A two-helix minibinder against a tetratricopeptide repeat protein

The starting design is a 65-residue minibinder that lays two helices against a tetratricopeptide repeat protein from Comamonadaceae.

Target sequence: MDPRAQKEAQLTEALNAYAEGQFDEAIVKLTPLADAPELPLTLQIKARKFMAFSHCAAGRPRPCRQQFELALEQDPTFQLTEAEKGHPVWGREFINARNAARSKRNTRKTS

Starting design: MSEEEREELKEIKKALGRIFNELDELLSELMKKKKKSEKDKKIIEKLKELIIEVHKMIQEIRKML

Modelled complex:
């Protein structure tokens, strides 16, 4: 199996763990995928998004927001769908992460 | 708390996580509709309420573990 196909299979396994409510297990599996050079950017961002969802679902809003911030650093065009933005658990965390990312971009000359 | 009680709580938390994801899938399907009836809007709000309550249950079990 070529390296990309291996990483895609690992992503499928991680998303299955997420679907089964195994949020911490999903995070462990997603972590090496979120910046894996074998994966296209779209799949790296998908991994990062599901790390955020997993942290939020597990009751950890700060790590959740941090993963959204990292996704926006990797790809400033990253967006949640309207359904995801309206989600009662992670919608606010994404909006806060997007605001934080905009503030960093407006930064940041220091001597 | 006994090890048996701890394992039961972990299984309940896992089951609540599956319920959380099923509710999220239902919410997503309704949110995707271009035209939403008043019934759709009421169901959407009920799903959001249920997601919040299940999330609270997951957090409470996490605190017990």
């Amino acid at each position: 199996m070529d390296p990309r196909a291996q990483k895609e299979a690992q992503l499928t396994e991680a998303l299955n763990a997420y679907a089964e409510g195994q949020f911490d297990e999903a995070i462990v599996k997603l972590t090496p995928l979120a910046d894996a050079p074998e994966l296209p950017l779209t799949l790296q961002i998908k991994a990062r998004k599901f790390m955020a969802f997993s942290h939020c679902a597990a009751g950890r809003p700060r790590p959740c927001r941090q993963q959204f911030e990292l996704a926006l650093e990797q790809d400033p065009t990253f967006q949640l769908t309207e359904a995801e933005k309206g989600h009662p658990v992670w919608g606010r965390e994404f909006i806060n992460a997007r605001n934080a990312a905009r503030s960093k971009r407006n930064t940041r000359k220091t001597s | 708390m006994s090890e048996e009680e701890r394992e039961e709580l972990k299984e309940i938390k896992k089951a609540l996580g599956r319920i959380f994801n099923e509710l999220d899938e239902l919410l997503s399907e309704l949110m995707k509709k271009k035209k939403k009836s008043e019934k759709d809007k009421k169901i959407i709000e009920k799903l959001k309420e249920l997601i919040i309550e299940v999330h609270k249950m997951i957090q409470e079990i996490r605190k017990m573990l």

On the binder's first helix, Phe20 sits among target Ala57, His87, Val89 and Trp90, Asn21 hydrogen-bonds to target Tyr18 and Ala19, and Asp24 to target His87. On the second, Lys48, Ile51 and Ile52 gather around target Pro88, while His55, Gln59 and Arg62 follow the target from Cys56 to Arg60.

Every structure and outcome here comes from computation, and no affinity has been measured. Each mutant is made from the running best and compared with it. Residues belong to the binder unless marked as the target's.

Arg18 rests against target Glu20, and Leu27 grazes target His87 and Pro88. Does R18K with L27F favour predicted binding or disfavour it?

Prediction: Favours it, and this mutant becomes the running best. Lys18 forms a salt bridge with target Glu20, and Phe27 lies against target Gly86 and His87. Either the charge pair or the broader ring could be responsible.

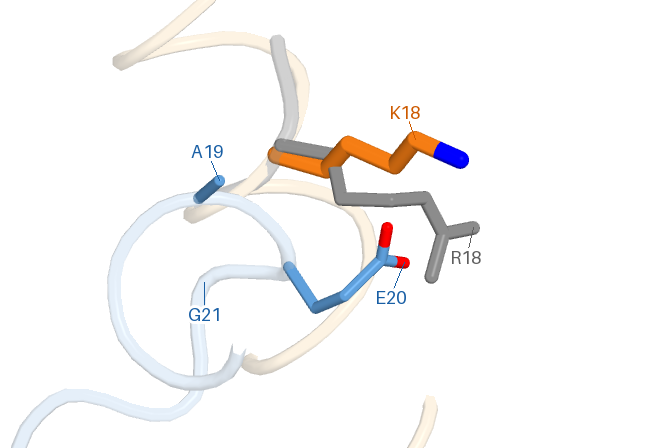
R18K beside target Ala19, Glu20 and Gly21, with the old side chain gray, the new one orange and the target's residues blue. Each close-up shows one of several predicted models, with close polar atoms joined by dashes; the text follows the consensus of the predictions, so the two can differ.

Phe20 occupies its partly aromatic pocket, while Ile58 brushes target Phe23, Ala57 and Ala58. For modelled binding, is F20Y with I58V an upgrade or a downgrade?

Prediction: A large downgrade. Tyr20 reaches target Phe23, but both it and Asp24 lose touch with target Trp90, and Val58 makes no lasting contact. The pocket may have trouble accommodating a hydroxyl.

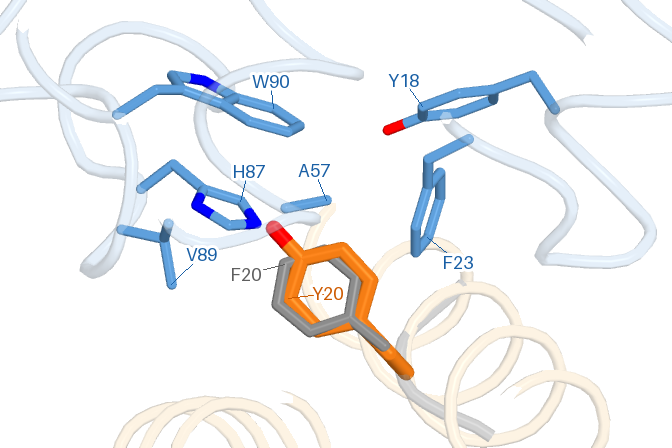
F20Y among target Phe23, Ala57, His87, Val89 and Trp90.

Phe20 is still in that pocket, and Arg62 lies against target Arg60, a like charge. Would you expect F20L with R62L to weaken or strengthen the grip?

Prediction: Weaken it greatly. Leu62 finds target Ala58, but Leu20 gives up the pocket contacts and only skims target Phe23, and Asn21 lets go of target Tyr18. Leucine probably cannot fill the space the ring did.

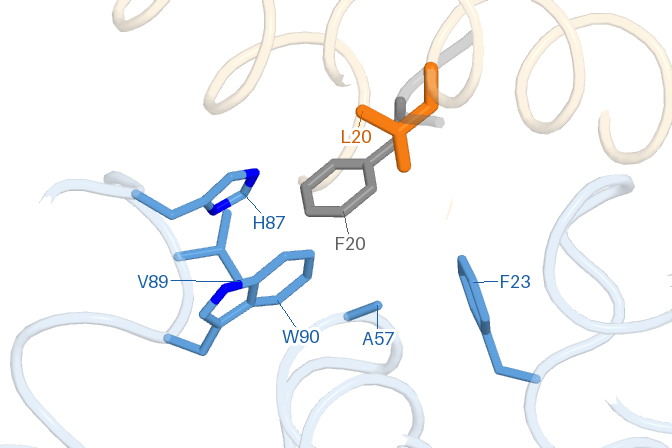
F20L with target Phe23, Ala57, His87, Val89 and Trp90.

Met31 touches target Ala83, further along the helix from the pocket-bound Phe20. Is it true that F20Y with M31E would leave predicted binding unaffected?

Prediction: No, it would drop sharply. Glu31 keeps the contact with target Ala83, while Tyr20 again trades target Trp90 for Phe23. Two large losses with different partners point toward the tyrosine.

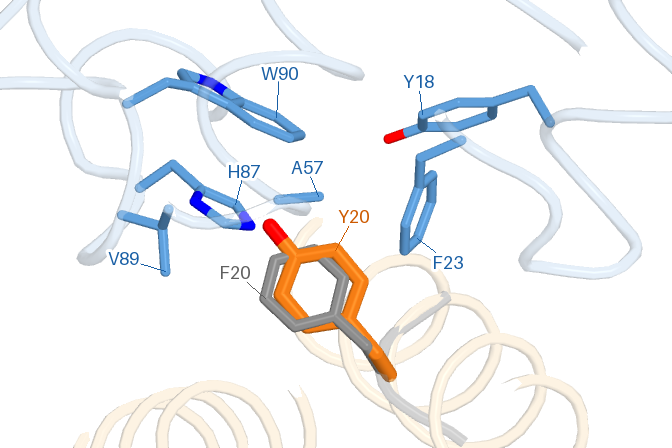
F20Y near target Tyr18, Phe23, His87 and Trp90.

Gly17 barely reaches target Gly21 and Phe23. Asn21 hydrogen-bonds to the backbone of target Tyr18 and Ala19 and leans on target Tyr18 and Phe23. With G17V and N21W, would you expect a stronger or weaker binder?

Prediction: Weaker. Val17 meets target Gly21 and Trp21 reaches target Trp90, but Lys14 leaves target Gln22 and Lys18 loses its salt bridge. The added bulk may push this part of the helix out of place.

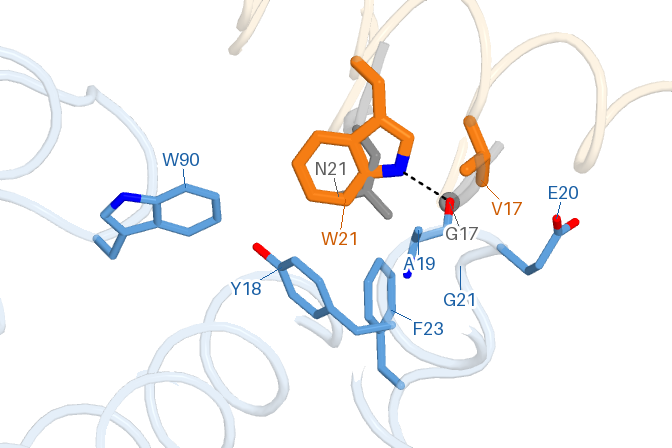
N21W and G17V beside target Tyr18, Ala19, Gly21, Phe23 and Trp90.

Asp24 hydrogen-bonds to target His87 and touches target Trp90. His55 bonds to the backbone of target Cys56 and sits against target Ala57 and Val89. Does D24S with H55S favour modelled binding or disfavour it?

Prediction: Favours it, and both serines are carried forward. Ser24 keeps the bond to target His87, Ser55 bonds to the backbone of target Ala57, and Phe27 gains target Pro88. Smaller polar side chains may let the helices settle closer, though the credit cannot be divided.

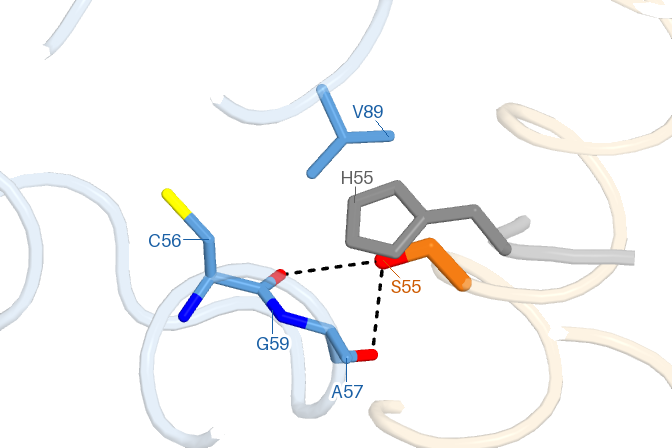
H55S next to target Cys56, Ala57, Gly59 and Val89.

Lys18 pairs with target Glu20, and Phe20 holds its four pocket contacts. For predicted binding, is K18M with F20K an upgrade or a downgrade?

Prediction: A severe downgrade. The binder cannot be placed with confidence, so no new contacts can be trusted. Removing a salt bridge and putting a charge into a largely nonpolar pocket are both plausible causes.

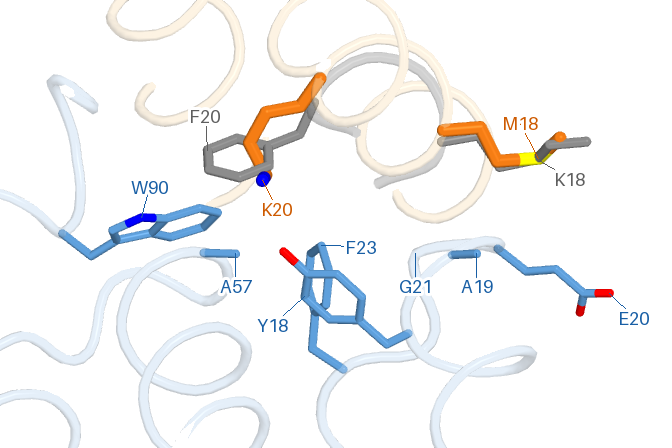
F20K and K18M with target Tyr18, Glu20, Phe23, Ala57 and Trp90.

Lys13 only just reaches target Gly21 and Asp24, while Phe20 remains in its pocket. Should K13R with F20Y weaken or strengthen the modelled grip?

Prediction: Weaken it greatly. Arg13 has no stable contact, and Phe27 slips off target Pro88. Tyr20 keeps all four pocket contacts this time, so a lost tryptophan contact cannot be the whole explanation for tyrosine. The cost of burying its hydroxyl would fit all three cases.

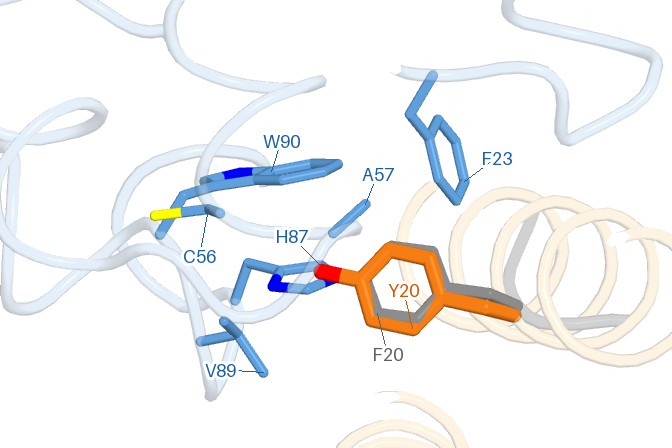
F20Y among target Ala57, His87, Val89 and Trp90.

Phe27 covers target Gly86, His87 and Pro88. Arg62, still beside target Arg60, now has a salt bridge with target Asp24. Is it true that F27Y with R62V would leave predicted binding unaffected?

Prediction: No, it would drop. Tyr27 gains a hydrogen bond to the backbone of target Gly86 but loses target Pro88, and Val62 merely grazes target Ala58. The new bond apparently does not repay the lost packing and charge pair.

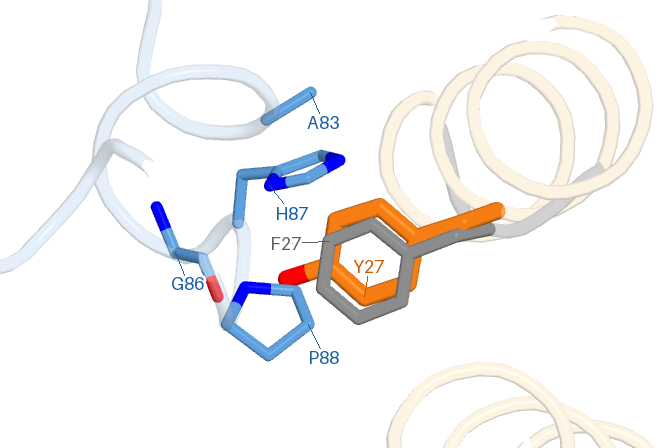
F27Y beside target Ala83, Gly86, His87 and Pro88.

Ser24 hydrogen-bonds to target His87, and Ile52 rests on target Pro88. With S24A and I52R, would you expect a stronger or weaker binder?

Prediction: Much weaker. Ala24 cannot make the side-chain bond, and although Arg52 still touches target Pro88, Phe27 no longer does. The missing hydroxyl, a charge beside the nonpolar proline, or both may be to blame.

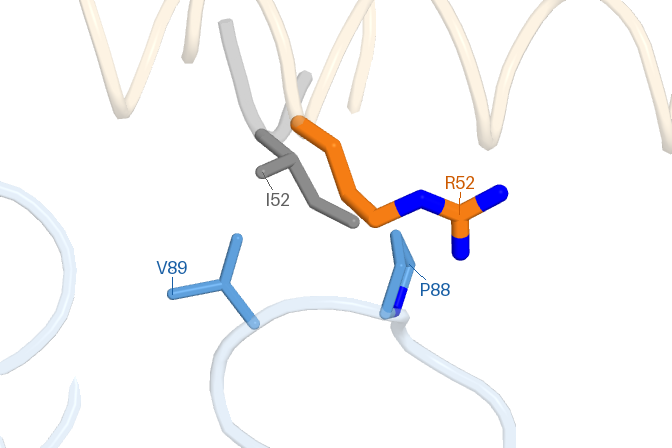
I52R next to target Pro88 and Val89.

Ser28 lightly touches target Ala83, and Ile58 sits against target Ala58. Does S28N with I58K favour predicted binding or disfavour it?

Prediction: Disfavours it. Asn28 settles against target Ala83 and Lys58 bonds to the backbone of target Ala57, but Gln59 leaves target Gly59. This alanine-lined patch may prefer nonpolar company.

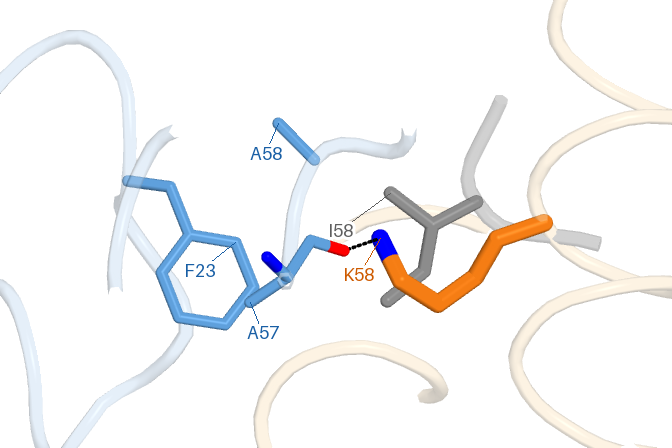
I58K near target Phe23, Ala57 and Ala58.

Lys14 lies against target Gln22, and Asn21 still bonds to the backbone of target Tyr18 and Ala19. For modelled binding, is K14R with N21A an upgrade or a downgrade?

Prediction: Neither; a sideways move, and the running best stays. Arg14 keeps target Gln22, and Ala21 nestles against target Tyr18 and Ala19. Small contacts come and go elsewhere. The asparagine's hydrogen bonds seem dispensable, perhaps because they only replace bonds to water.

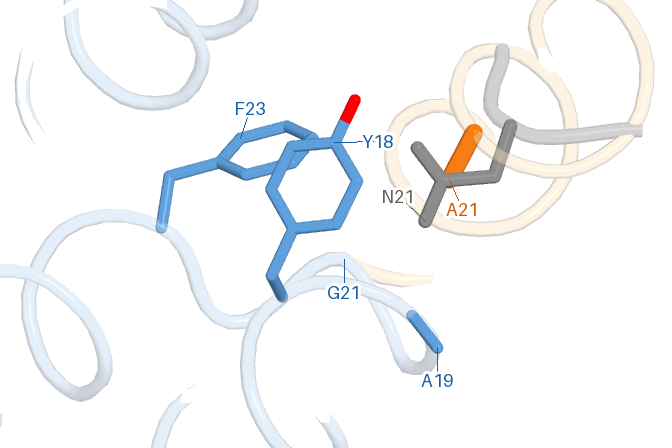
N21A beside target Tyr18, Ala19, Gly21 and Phe23.

Asn21 has those same bonds and touches target Phe23, whereas Val54 has no regular contact with the target. Would you expect N21L with V54A to weaken or strengthen the grip?

Prediction: Strengthen it, making this the running best. Leu21 fits against target Tyr18, Ala19 and Phe23, and Lys14 gains target Glu20. A medium nonpolar side chain plausibly suits this aromatic patch. Ala54 touches nothing on the target, though an indirect effect remains possible.

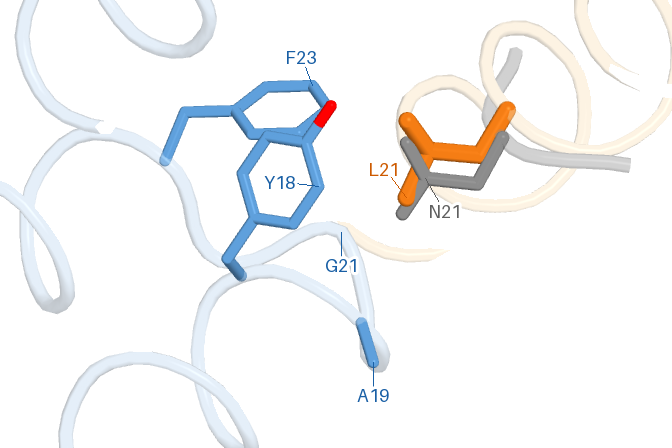
N21L beside target Tyr18, Ala19, Gly21 and Phe23.

Lys13 now forms a salt bridge with target Asp24, and Phe27 spans target Gly86 to Pro88. Is it true that K13R with F27L would leave predicted binding unaffected?

Prediction: Yes, essentially, and neither mutation is kept. Arg13 preserves the bridge, Leu27 holds only target Pro88, and Met31 picks up target Gly86. The ring at 27 therefore looks optional in this setting.

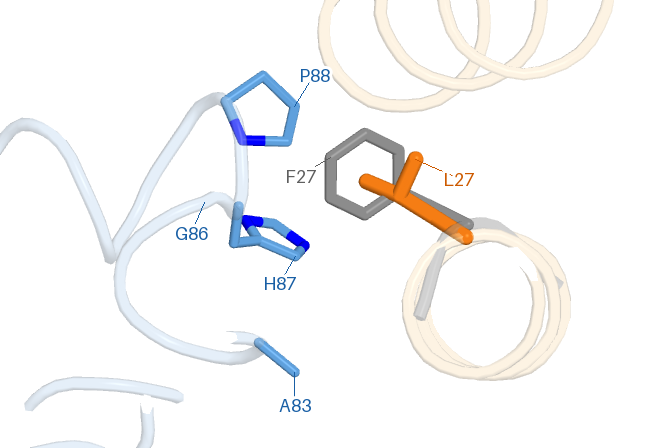
F27L near target Ala83, Gly86, His87 and Pro88.

Ser55 now only skims target Cys56 to Gly59 and Val89, while Gln59 rests on target Gly59. With S55N and Q59N, would you expect a stronger or weaker binder?

Prediction: Neither; comparable to the running best, which stays. Asn55 bonds to the backbone of target Cys56 and Ala57, and Asn59 keeps target Gly59. Lys13 and Arg62 both lose their bridges to target Asp24, so gains and losses may cancel.

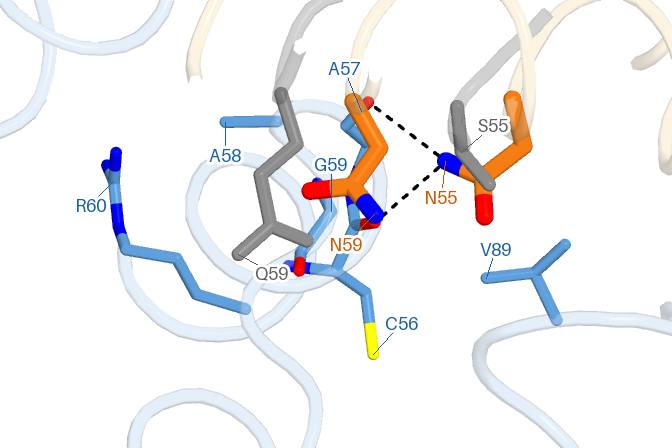
S55N and Q59N along target Cys56 to Arg60, with target Val89.

Leu21 lies against target Tyr18, Ala19 and Phe23, and Lys48 against target Pro88. Does L21G with K48T favour modelled binding or disfavour it?

Prediction: Strongly disfavours it. Thr48 keeps the proline contact, but Gly21 has no steady partner, and both bridges to target Asp24 disappear. Glycine probably leaves a gap and loosens the helix, where even alanine offers a methyl group.

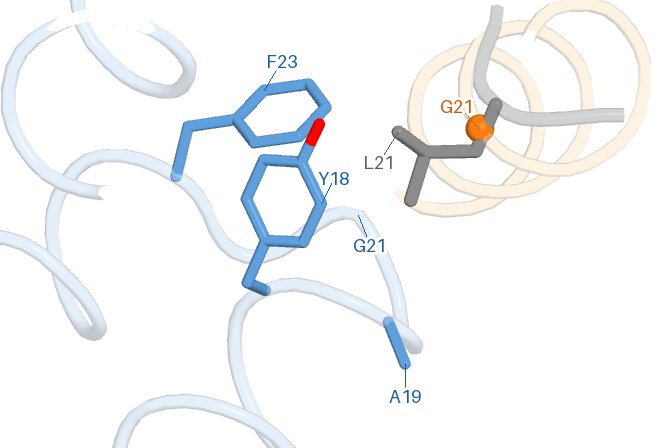
L21G beside target Tyr18, Ala19, Gly21 and Phe23.

Neither Glu4 nor Glu53 has a lasting contact with the target. For predicted binding, is E4K with E53K an upgrade or a downgrade?

Prediction: Neither, and the running best is unchanged. The lysines also stay clear of the target, which likely explains why reversing two charges matters so little.

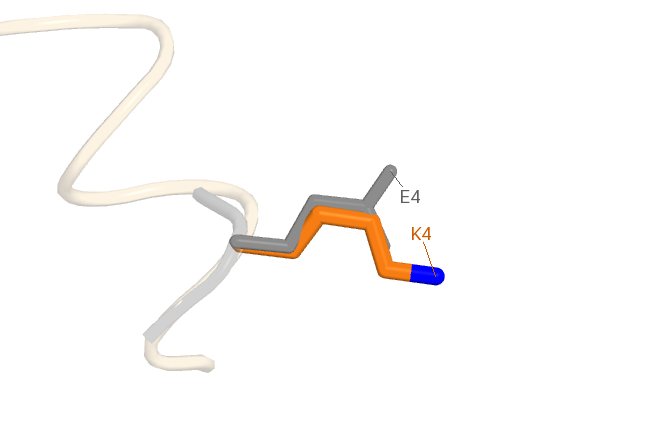
E4K, with no target residue close enough to be drawn.

The overall best carries R18K, N21L, D24S, L27F, V54A and H55S. It is predicted to bind far better than the start, with a confidently modelled interface.

Final design: MSEEEREELKEIKKALGKIFLELSELFSELMKKKKKSEKDKKIIEKLKELIIEASKMIQEIRKML

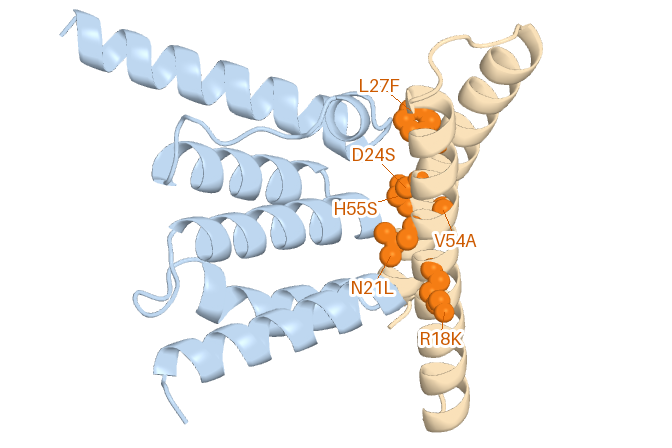
The final complex, with the target pale blue, the binder pale orange and the side chains that differ from the start as orange spheres.

What does this target want? Above all, the predictions favour phenylalanine at binder position 20, among target Ala57, His87, Val89 and Trp90; every mutant with tyrosine, leucine or lysine there fares far worse. They favour leucine at 21 against target Tyr18 and Phe23, a small hydrogen-bonding residue at 24 for target His87, and a small polar one at 55. Nonpolar side chains at 27, 51 and 52 suit target Pro88, as isoleucine at 58 suits target Ala58. Around the edge, positive charges at 13, 18 and 62 meet target Glu20 and Asp24.

Because the mutations come in pairs, single positions are judged by inference. Still, the predictions argue against glycine or tryptophan at 21, against charges at 52 and 58, and against giving up nonpolar packing just to add a hydrogen bond.